Scientist: The target is nucleoside diphosphate kinase from Neoptera: MADNKERTFIMVKPDGVQRGLVGEIIQRFEKKGFKLVALKFTWPSEELLQKHYSDLSSKPFFPGLVKYMSSGPVVPMVWEGLNVVKTGRQILGATNPADSLPGTIRGDLCIQVGRNIIHGSDAVDSAKKEIDLWFTEKEVVGWTQAAENWIYE

The starting minibinder is: SLKAMKLRILQNMANAVYAMFIALKEMLKETDSKKRKKRIKEEMEEYEEIVAELKQMQKEVRQ

Backbone model:
């Protein structure tokens, strides 16, 4: 069943923000034809990051990791469109930039795995959880893209 | 000061390990090979040990 309303969570990480790559990243998703339905520039709290990385909560280094990840601003976003979770991952490229193809965000803009600039949801279920964590319902915008009939049949 | 410089260097090293650990966790989700997954998990354990050593060194500098 085709679902043009599927959503994914994409977040520009602190290194992507520091490198000034936010606009480039937005442009790649828009050029593909995906619809932006939420975006904010935010300095995340440690509490929020504790929830985001909760599967690591038992690790001794967890407090340090959370403090590091809250050390600068990020750009969480929600993109909507057909197969956006899978396609969004393809647009990002492999987590290790050395394995990422030219034409992907990481393949074009990154060199080292520890500086891979962006996060994207790996599945629809994780996308729903990440969206609900980072955005209130009011922060997700319902709107009609005038170009919809030029992107989808 | 030397003390502050040492603490800054050690923290930079720890932050690099945190970034690597997060990336390796994501790589596990992308990898289908059990052999590669095992290797990634082993590398993650090595980084856990490195962070523990770095934190101990920071405590010793602060004493």
């Amino acid at each position: 069943m085709a679902d043009n309303k599927e959503r994914t969570f994409i977040m520009v990480k602190p290194d992507g923000v520091q490198r000034g790559l936010v606009g480039e990243i937005i442009q790649r998703f828009e050029k593909k034809g995906f619809k932006l339905v939420a975006l904010k520039f935010t300095w995340p709290s440690e509490e929020l990051l504790q929830k985001h990385y909760s599967d690591l909560s038992s690790k001794p280094f967890f407090p340090g990791l959370v403090k590091y990840m809250s050390s600068g601003p990020v750009v969480p976003m929600v993109w909507e469109g057909l197969n956006v979770v899978k396609t969004g991952r393809q647009i990002l490229g492999a987590t290790n930039p050395a394995d990422s193809l030219p034409g992907t965000i990481r393949g074009d803009l990154c060199i080292q795995v520890g500086r891979n600039i962006i996060h994207g949801s790996d599945a629809v279920d994780s996308a729903k959880k990440e969206i609900d964590l980072w955005f209130t319902e009011k922060e997700v915008v319902g709107w009609t893209q005038a170009a919809e009939n030029w992107i989808y049949e | 000061s030397l003390k502050a410089m040492k603490l800054r260097i050690l923290q930079n090293m720890a932050n690099a390990v945190y970034a690597m650990f997060i990336a390796l966790k994501e790589m596990l989700k992308e990898t289908d090979s059990k052999k590669r997954k095992k290797r990634i998990k082993e590398e993650m354990e090595e980084y856990e040990e490195i962070v523990a050593e770095l934190k101990q060194m920071q405590k010793e500098v602060r004493q």

Colleague: All the structures and binding effects discussed here are computed predictions, not measurements.

Scientist: Is the binder's Y18G variant worth synthesizing if I want tighter binding?

Colleague: No, it is predicted to bind worse than the starting design. Binder Tyr18, on helix 1, lies against target Phe61, Gly64, Leu65 and Tyr68. With glycine, the binder cannot be placed reliably, so there are no new contacts to read. Removing the ring probably uncovers that hydrophobic patch, and glycine may also loosen the helix.

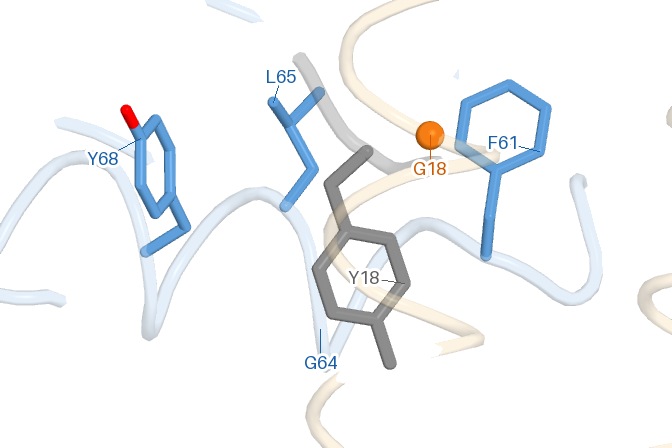
Y18G is shown near target Phe61, Gly64, Leu65 and Tyr68, with the old side chain gray, the new residue orange and the target's residues blue. Only one of the repeated predictions is pictured each time, with dashes for its possible hydrogen bonds; the text follows the consensus of the predictions, so the two can differ.

Scientist: Does F21L improve binding to the target?

Colleague: Yes, predicted binding improves, making this variant the running best. On binder helix 1, Phe21 touches target Leu56 and Phe61, whereas leucine keeps only the Phe61 contact. Losing a contact doesn't explain a gain, though the smaller hydrophobic side chain may fit more comfortably beside the target's ring.

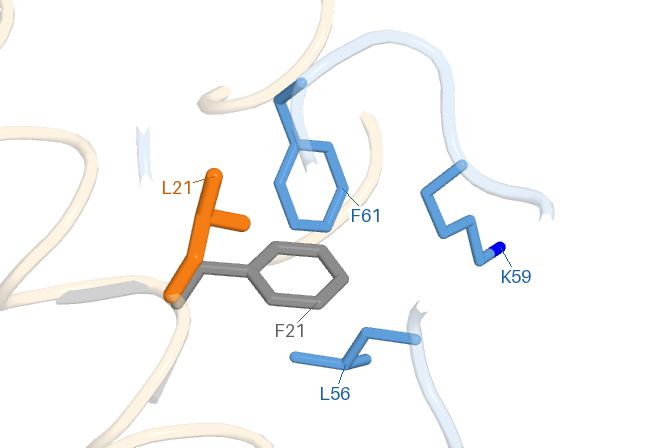
F21L is shown with target Leu56, Lys59 and Phe61.

Scientist: Can I order Y18I on that background without worrying about losing binding?

Colleague: No, binding is expected to drop. Isoleucine meets target Gly64, Leu65 and Tyr68, as binder Tyr18 does in the running best, but binder Ile22 loses its contact with target Tyr53. A branched aliphatic side chain may seat the helix differently from a broad ring.

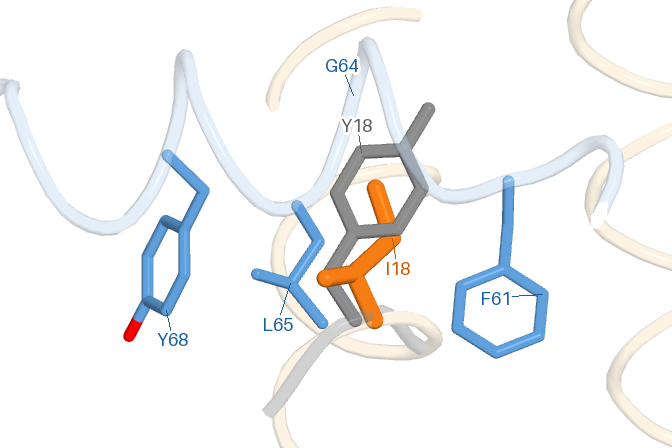
Y18I is shown with target Phe61, Gly64, Leu65 and Tyr68.

Scientist: Is A23L worth making for tighter binding?

Colleague: No, the prediction is weaker binding. Binder Ala23, on helix 1, rests against target Val113, and the leucine variant has no dependable bound arrangement. My inference is that the helix runs too close to the target here to take much more than a methyl group.

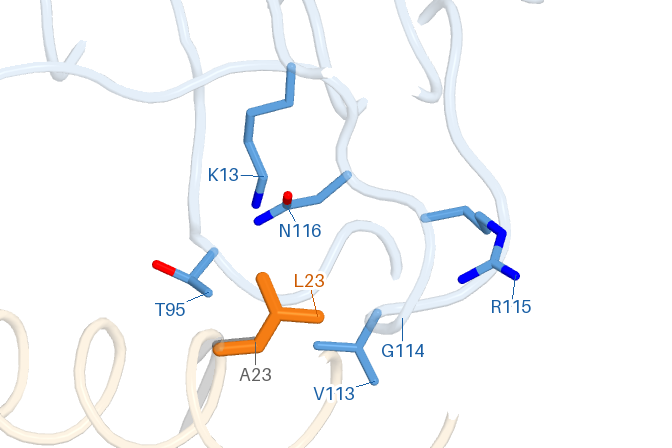
A23L is shown among target residues including Thr95, Val113, Gly114 and Asn116.

Scientist: Does A16D strengthen binding?

Colleague: Yes, modelled binding improves, and the substitution joins F21L in the running best. Binder Ala16, on helix 1, has no stable target contact, while aspartate forms a salt bridge with target Arg115. The gain likely comes from giving an unused position a charge that complements its neighbour on the target.

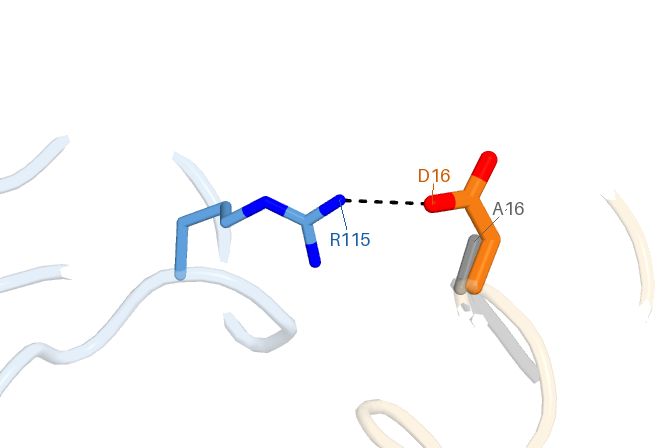
A16D is shown with target Arg115.

Scientist: Can I order V17A together with K25W without losing binding?

Colleague: Yes, binding is predicted to improve, and both enter the running best. On binder helix 1, neither valine nor alanine at position 17 steadily touches the target. Binder Lys25 lies against target Asp55 and Leu56, forming a salt bridge with the aspartate. Tryptophan gives up that bridge but touches both residues. Its broad ring may cover the loop better, although neither substitution is tested alone.

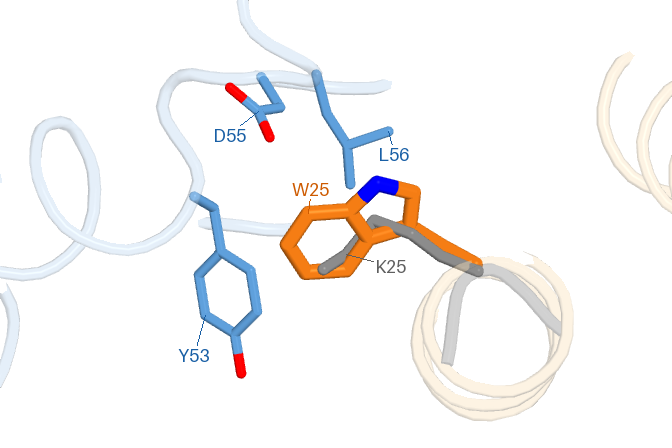
K25W is shown with target Tyr53, Asp55 and Leu56.

Scientist: If my goal is tighter binding, should I synthesize R36E?

Colleague: Probably not; predicted binding is about the same, so the running best stands. Binder position 36, on helix 2, has no lasting target contact with either charge. Binder Glu30 loses its hydrogen bond to the backbone of target Thr95, apparently at little cost.

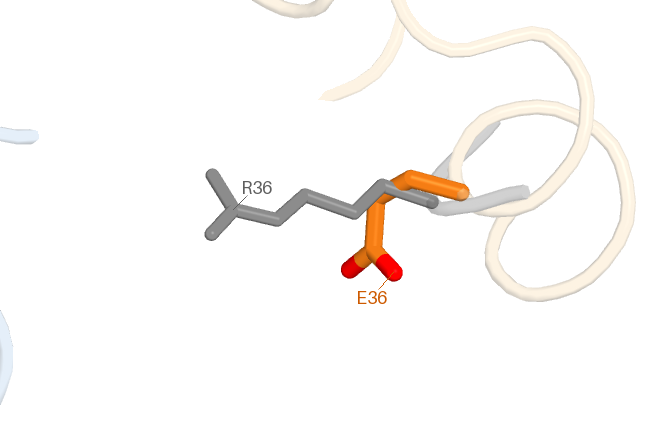
R36E is shown with no target residue close enough to draw.

Scientist: Does E30S improve binding?

Colleague: No, it is roughly neutral in the predictions and isn't kept. Binder Glu30, on helix 1, forms a salt bridge with target Arg89 and hydrogen bonds with target Thr95, including its backbone. Serine only grazes those residues. Elsewhere, binder Met20 reaches target Gly114, binder Ile22 reaches target Tyr68, and binder Glu26 pairs with target Lys13, while binder Tyr18 leaves target Phe61. The new contacts may offset the losses.

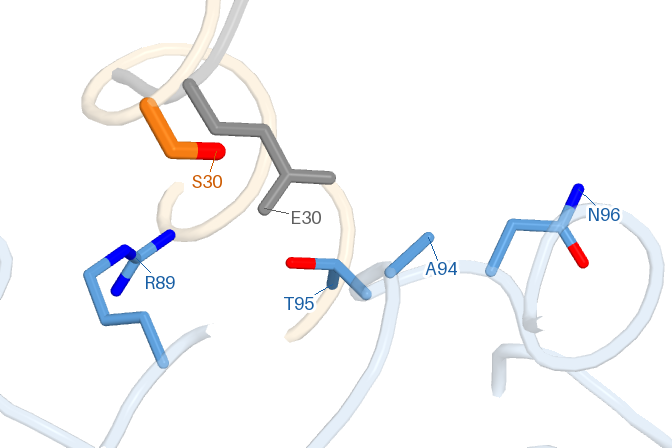
E30S is shown with target Arg89, Ala94, Thr95 and Asn96.

Scientist: Can I order L21F and expect to keep binding?

Colleague: No, computed binding drops, so binder Leu21 stays. Restoring phenylalanine recovers the contact with target Leu56 alongside Phe61, and binder Glu48 gains packing against target Lys59. These additions don't explain the decline, but the preference for leucine holds in both directions.

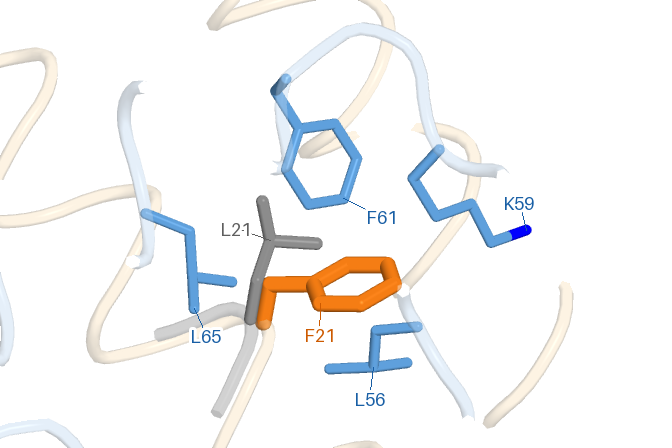
L21F is shown with target Leu56, Lys59, Phe61 and Leu65.

Scientist: Is the variant with I22Y and E30L worth synthesizing?

Colleague: No, it is predicted to bind far worse. Binder Ile22, on helix 1, nestles among target Tyr53, Leu65 and Met69, while binder Glu30 makes its polar contacts with target Arg89 and Thr95. The variant's placement is too uncertain to describe. Tyrosine may crowd the hydrophobic pocket, and leucine cannot form glutamate's bonds, but their effects can't be separated.

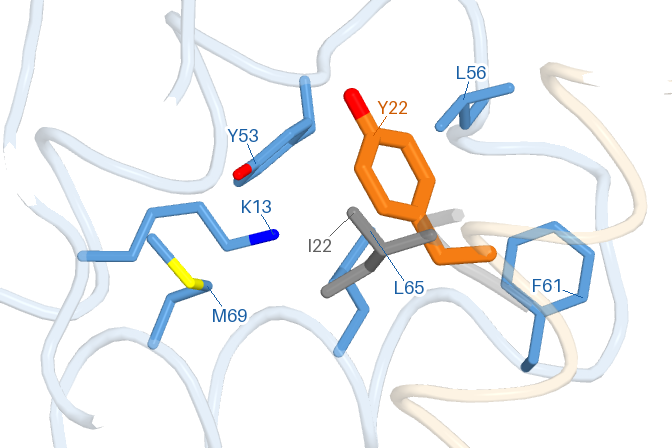
I22Y is shown among target residues including Tyr53, Leu65 and Met69.

Scientist: Does D32E help binding?

Colleague: No, it is predicted to be about neutral, leaving the running best unchanged. Binder position 32 is in a loop and makes no consistent target contact either way. The substitution keeps the negative charge and merely lengthens the side chain.

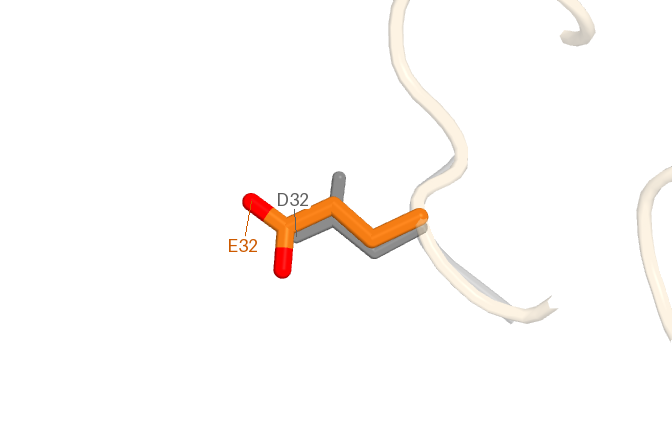
D32E is shown with no target residue near enough to include.

Scientist: Can I order I22K with K29M without sacrificing binding?

Colleague: No, expected binding falls sharply. Binder Lys22 still touches target Tyr53, Leu65 and Met69, but brings a positive charge into that hydrophobic pocket, close to target Lys13. Binder position 29, also on helix 1, only brushes target Asp122 before and after, and binder Glu30 loses its bond to the backbone of target Thr95. Charge burial and repulsion are plausible causes, though K29M could contribute.

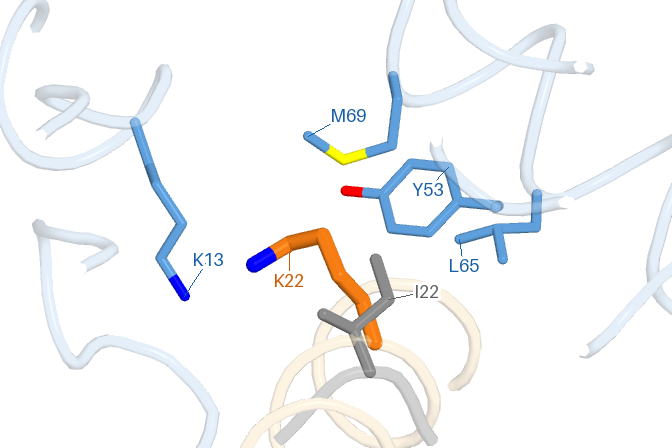
I22K is shown with target Lys13, Tyr53, Leu65 and Met69.

Scientist: Would I22L be worth making for higher affinity?

Colleague: Probably not; modelled binding looks unchanged, and binder Ile22 stays. Leucine keeps the contacts with target Tyr53 and Met69 but loses Leu65, while binder Met27 parts from target Asn96. The pocket seems to tolerate a different shape when size and hydrophobicity are preserved.

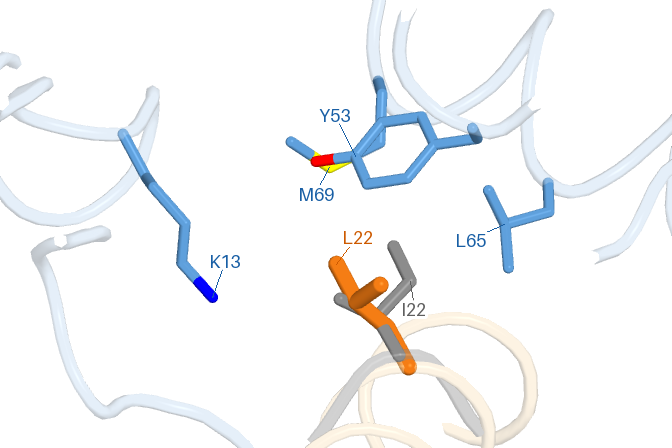
I22L is shown with target Lys13, Tyr53, Leu65 and Met69.

Scientist: Does combining N15I and A23L improve binding?

Colleague: No, it makes predicted binding far worse. Binder position 15, on helix 1, touches target Tyr68 as either asparagine or isoleucine. Binder Leu23 extends beyond alanine's partner, target Val113, to Thr95, Gly114 and Asn116, and binder Ile22 picks up target Tyr68. Leucine's extra contacts may reflect crowding, consistent with A23L alone, but this pair doesn't tell us each substitution's share.

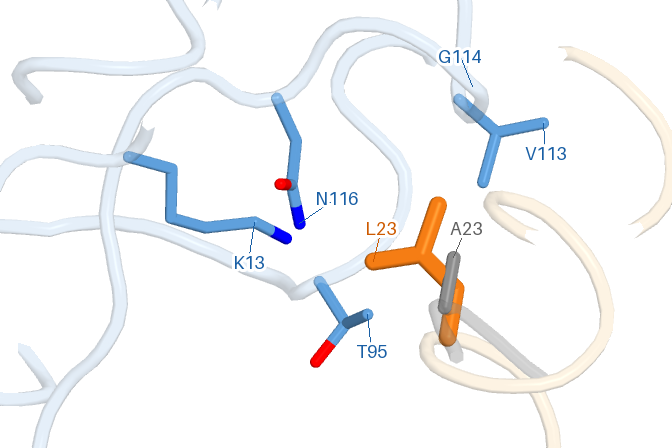
A23L is shown with target Lys13, Thr95, Val113, Gly114 and Asn116.

Scientist: Can I order M5E plus E48S without worrying about binding?

Colleague: Yes, binding is expected to improve, and both carry into the running best. Binder position 5, on helix 1, has no steady partner before or after. On binder helix 2, Ser48 keeps glutamate's contact with target Phe61 but loses its salt bridge to target Lys59. Binder Ile22 gains target Tyr68, while binder Tyr18 and Met27 lose target Phe61 and Asn96, respectively. These contacts don't clearly explain the gain, and neither substitution can take sole credit.

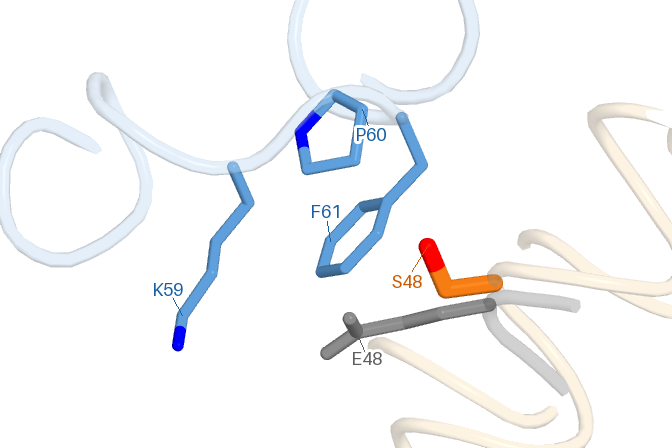
E48S is shown with target Lys59, Pro60 and Phe61.

Scientist: Is N15F with E30I worth synthesizing for tighter binding?

Colleague: No, it is predicted to bind worse. Binder Phe15 keeps asparagine's contact with target Tyr68 and adds target Ser71. Binder Ile30 loses glutamate's polar bonds to target Arg89 and Thr95, only skimming Thr95 and Asp122, while binder Glu26 gains a hydrogen bond to target His119. Since serine is tolerated at binder position 30, the lost bonds alone may not explain the drop.

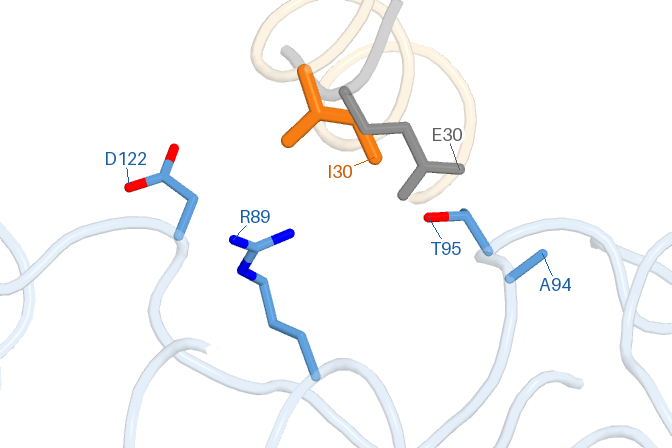
E30I is shown with target Arg89, Ala94, Thr95 and Asp122.

Scientist: Does N15I alone improve binding?

Colleague: No, computed binding is far worse. Binder Asn15 and its replacement both lie against target Tyr68, so the contacts offer no explanation. Isoleucine's branching near the backbone, or its lack of a polar amide, may suit this site poorly. This suggests N15I also contributes to the drop when paired with A23L.

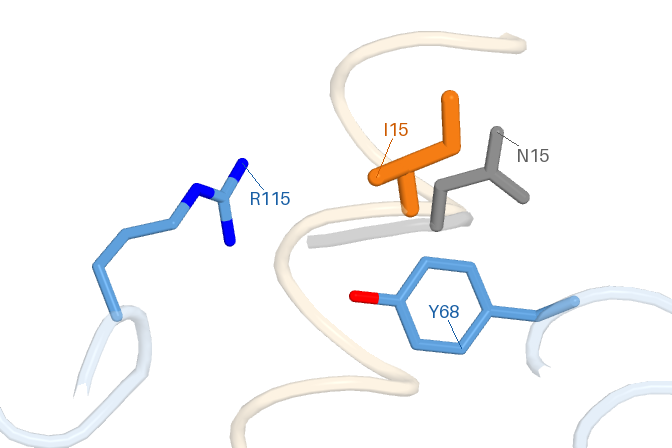
N15I is shown with target Tyr68 and Arg115.

Scientist: Can I order Y18I with A19E without giving up binding?

Colleague: No, a large loss is predicted. Binder Ile18 retains target Gly64 and Leu65 but loses Tyr68. On helix 1, binder Ala19 sits against target Tyr68 and Gly114. Glutamate keeps those contacts and hydrogen bonds to the tyrosine, but approaches the negative charge of target Asp15. Binder Ile22 also loses target Tyr53 and Tyr68. Repulsion may compound the penalty seen with Y18I alone.

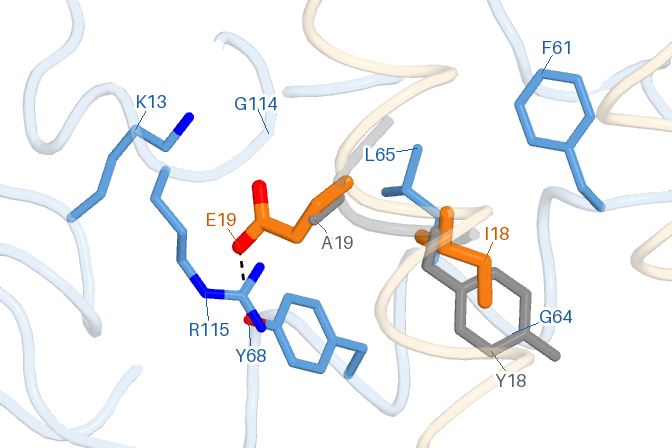
A19E and Y18I are shown among target residues including Gly64, Leu65, Tyr68 and Gly114.

Scientist: Is E26T worth synthesizing to tighten binding?

Colleague: Probably not; predicted binding is about the same, so it isn't kept. Binder Glu26, on helix 1, has only glancing contact with target Lys13, Thr95, Arg106, Asn116 and His119. Threonine settles against target Thr95, but binder Ala23 loses target Val113, and binder Glu30 loses its bond to the backbone of target Thr95. These changes may cancel.

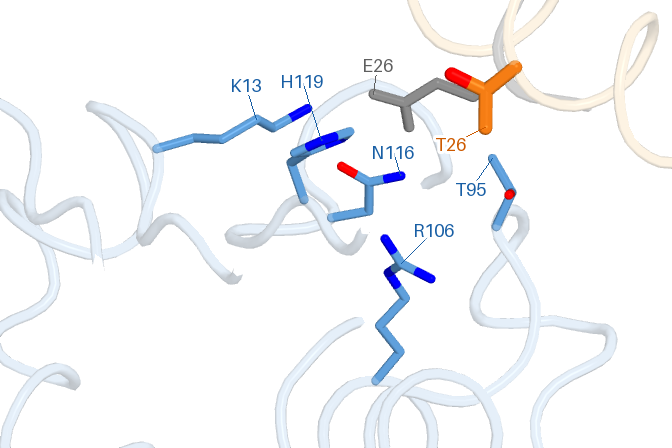
E26T is shown with target Lys13, Thr95, Arg106, Asn116 and His119.

Scientist: Which design is best overall?

Colleague: The one carrying M5E, A16D, V17A, F21L, K25W and E48S. It is predicted to bind far better than the start, with a confidently modelled interface. Its sequence is: SLKAEKLRILQNMANDAYAMLIALWEMLKETDSKKRKKRIKEEMEEYSEIVAELKQMQKEVRQ

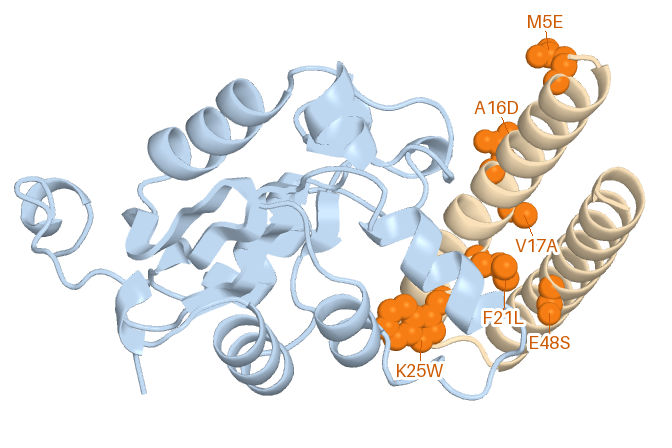
The whole final complex is shown with the target pale blue, the binder pale orange and the side chains that differ from the start as orange spheres.

Scientist: What does this target want from a binder?

Colleague: The predictions favor a largely hydrophobic face on helix 1. Binder Tyr18 lays an aromatic ring over target Gly64, Leu65 and Tyr68. Binder Ile22 sits among target Tyr53, Leu65, Tyr68 and Met69, with leucine an acceptable alternative. At binder position 21, leucine is preferred to phenylalanine beside target Phe61, which binder Ser48 also touches. Small side chains seem to suit binder positions 19 and 23, against target Gly114 and Val113, respectively.

Around that core, the predictions favor binder Asp16 opposite target Arg115 and binder Asn15 against target Tyr68. Binder Trp25 covers target Tyr53, Asp55 and Leu56, though its support, like that for Ser48, comes from a paired substitution. Binder Glu30 bonds to target Arg89 and Thr95, yet serine does about as well.

They argue against glycine or isoleucine at binder position 18, isoleucine at 15 and leucine at 23. Paired substitutions also caution against tyrosine at binder position 22 and against placing like charges near target Lys13 or Asp15. Side chains that fit the available space and local charge appear to matter more than added contacts.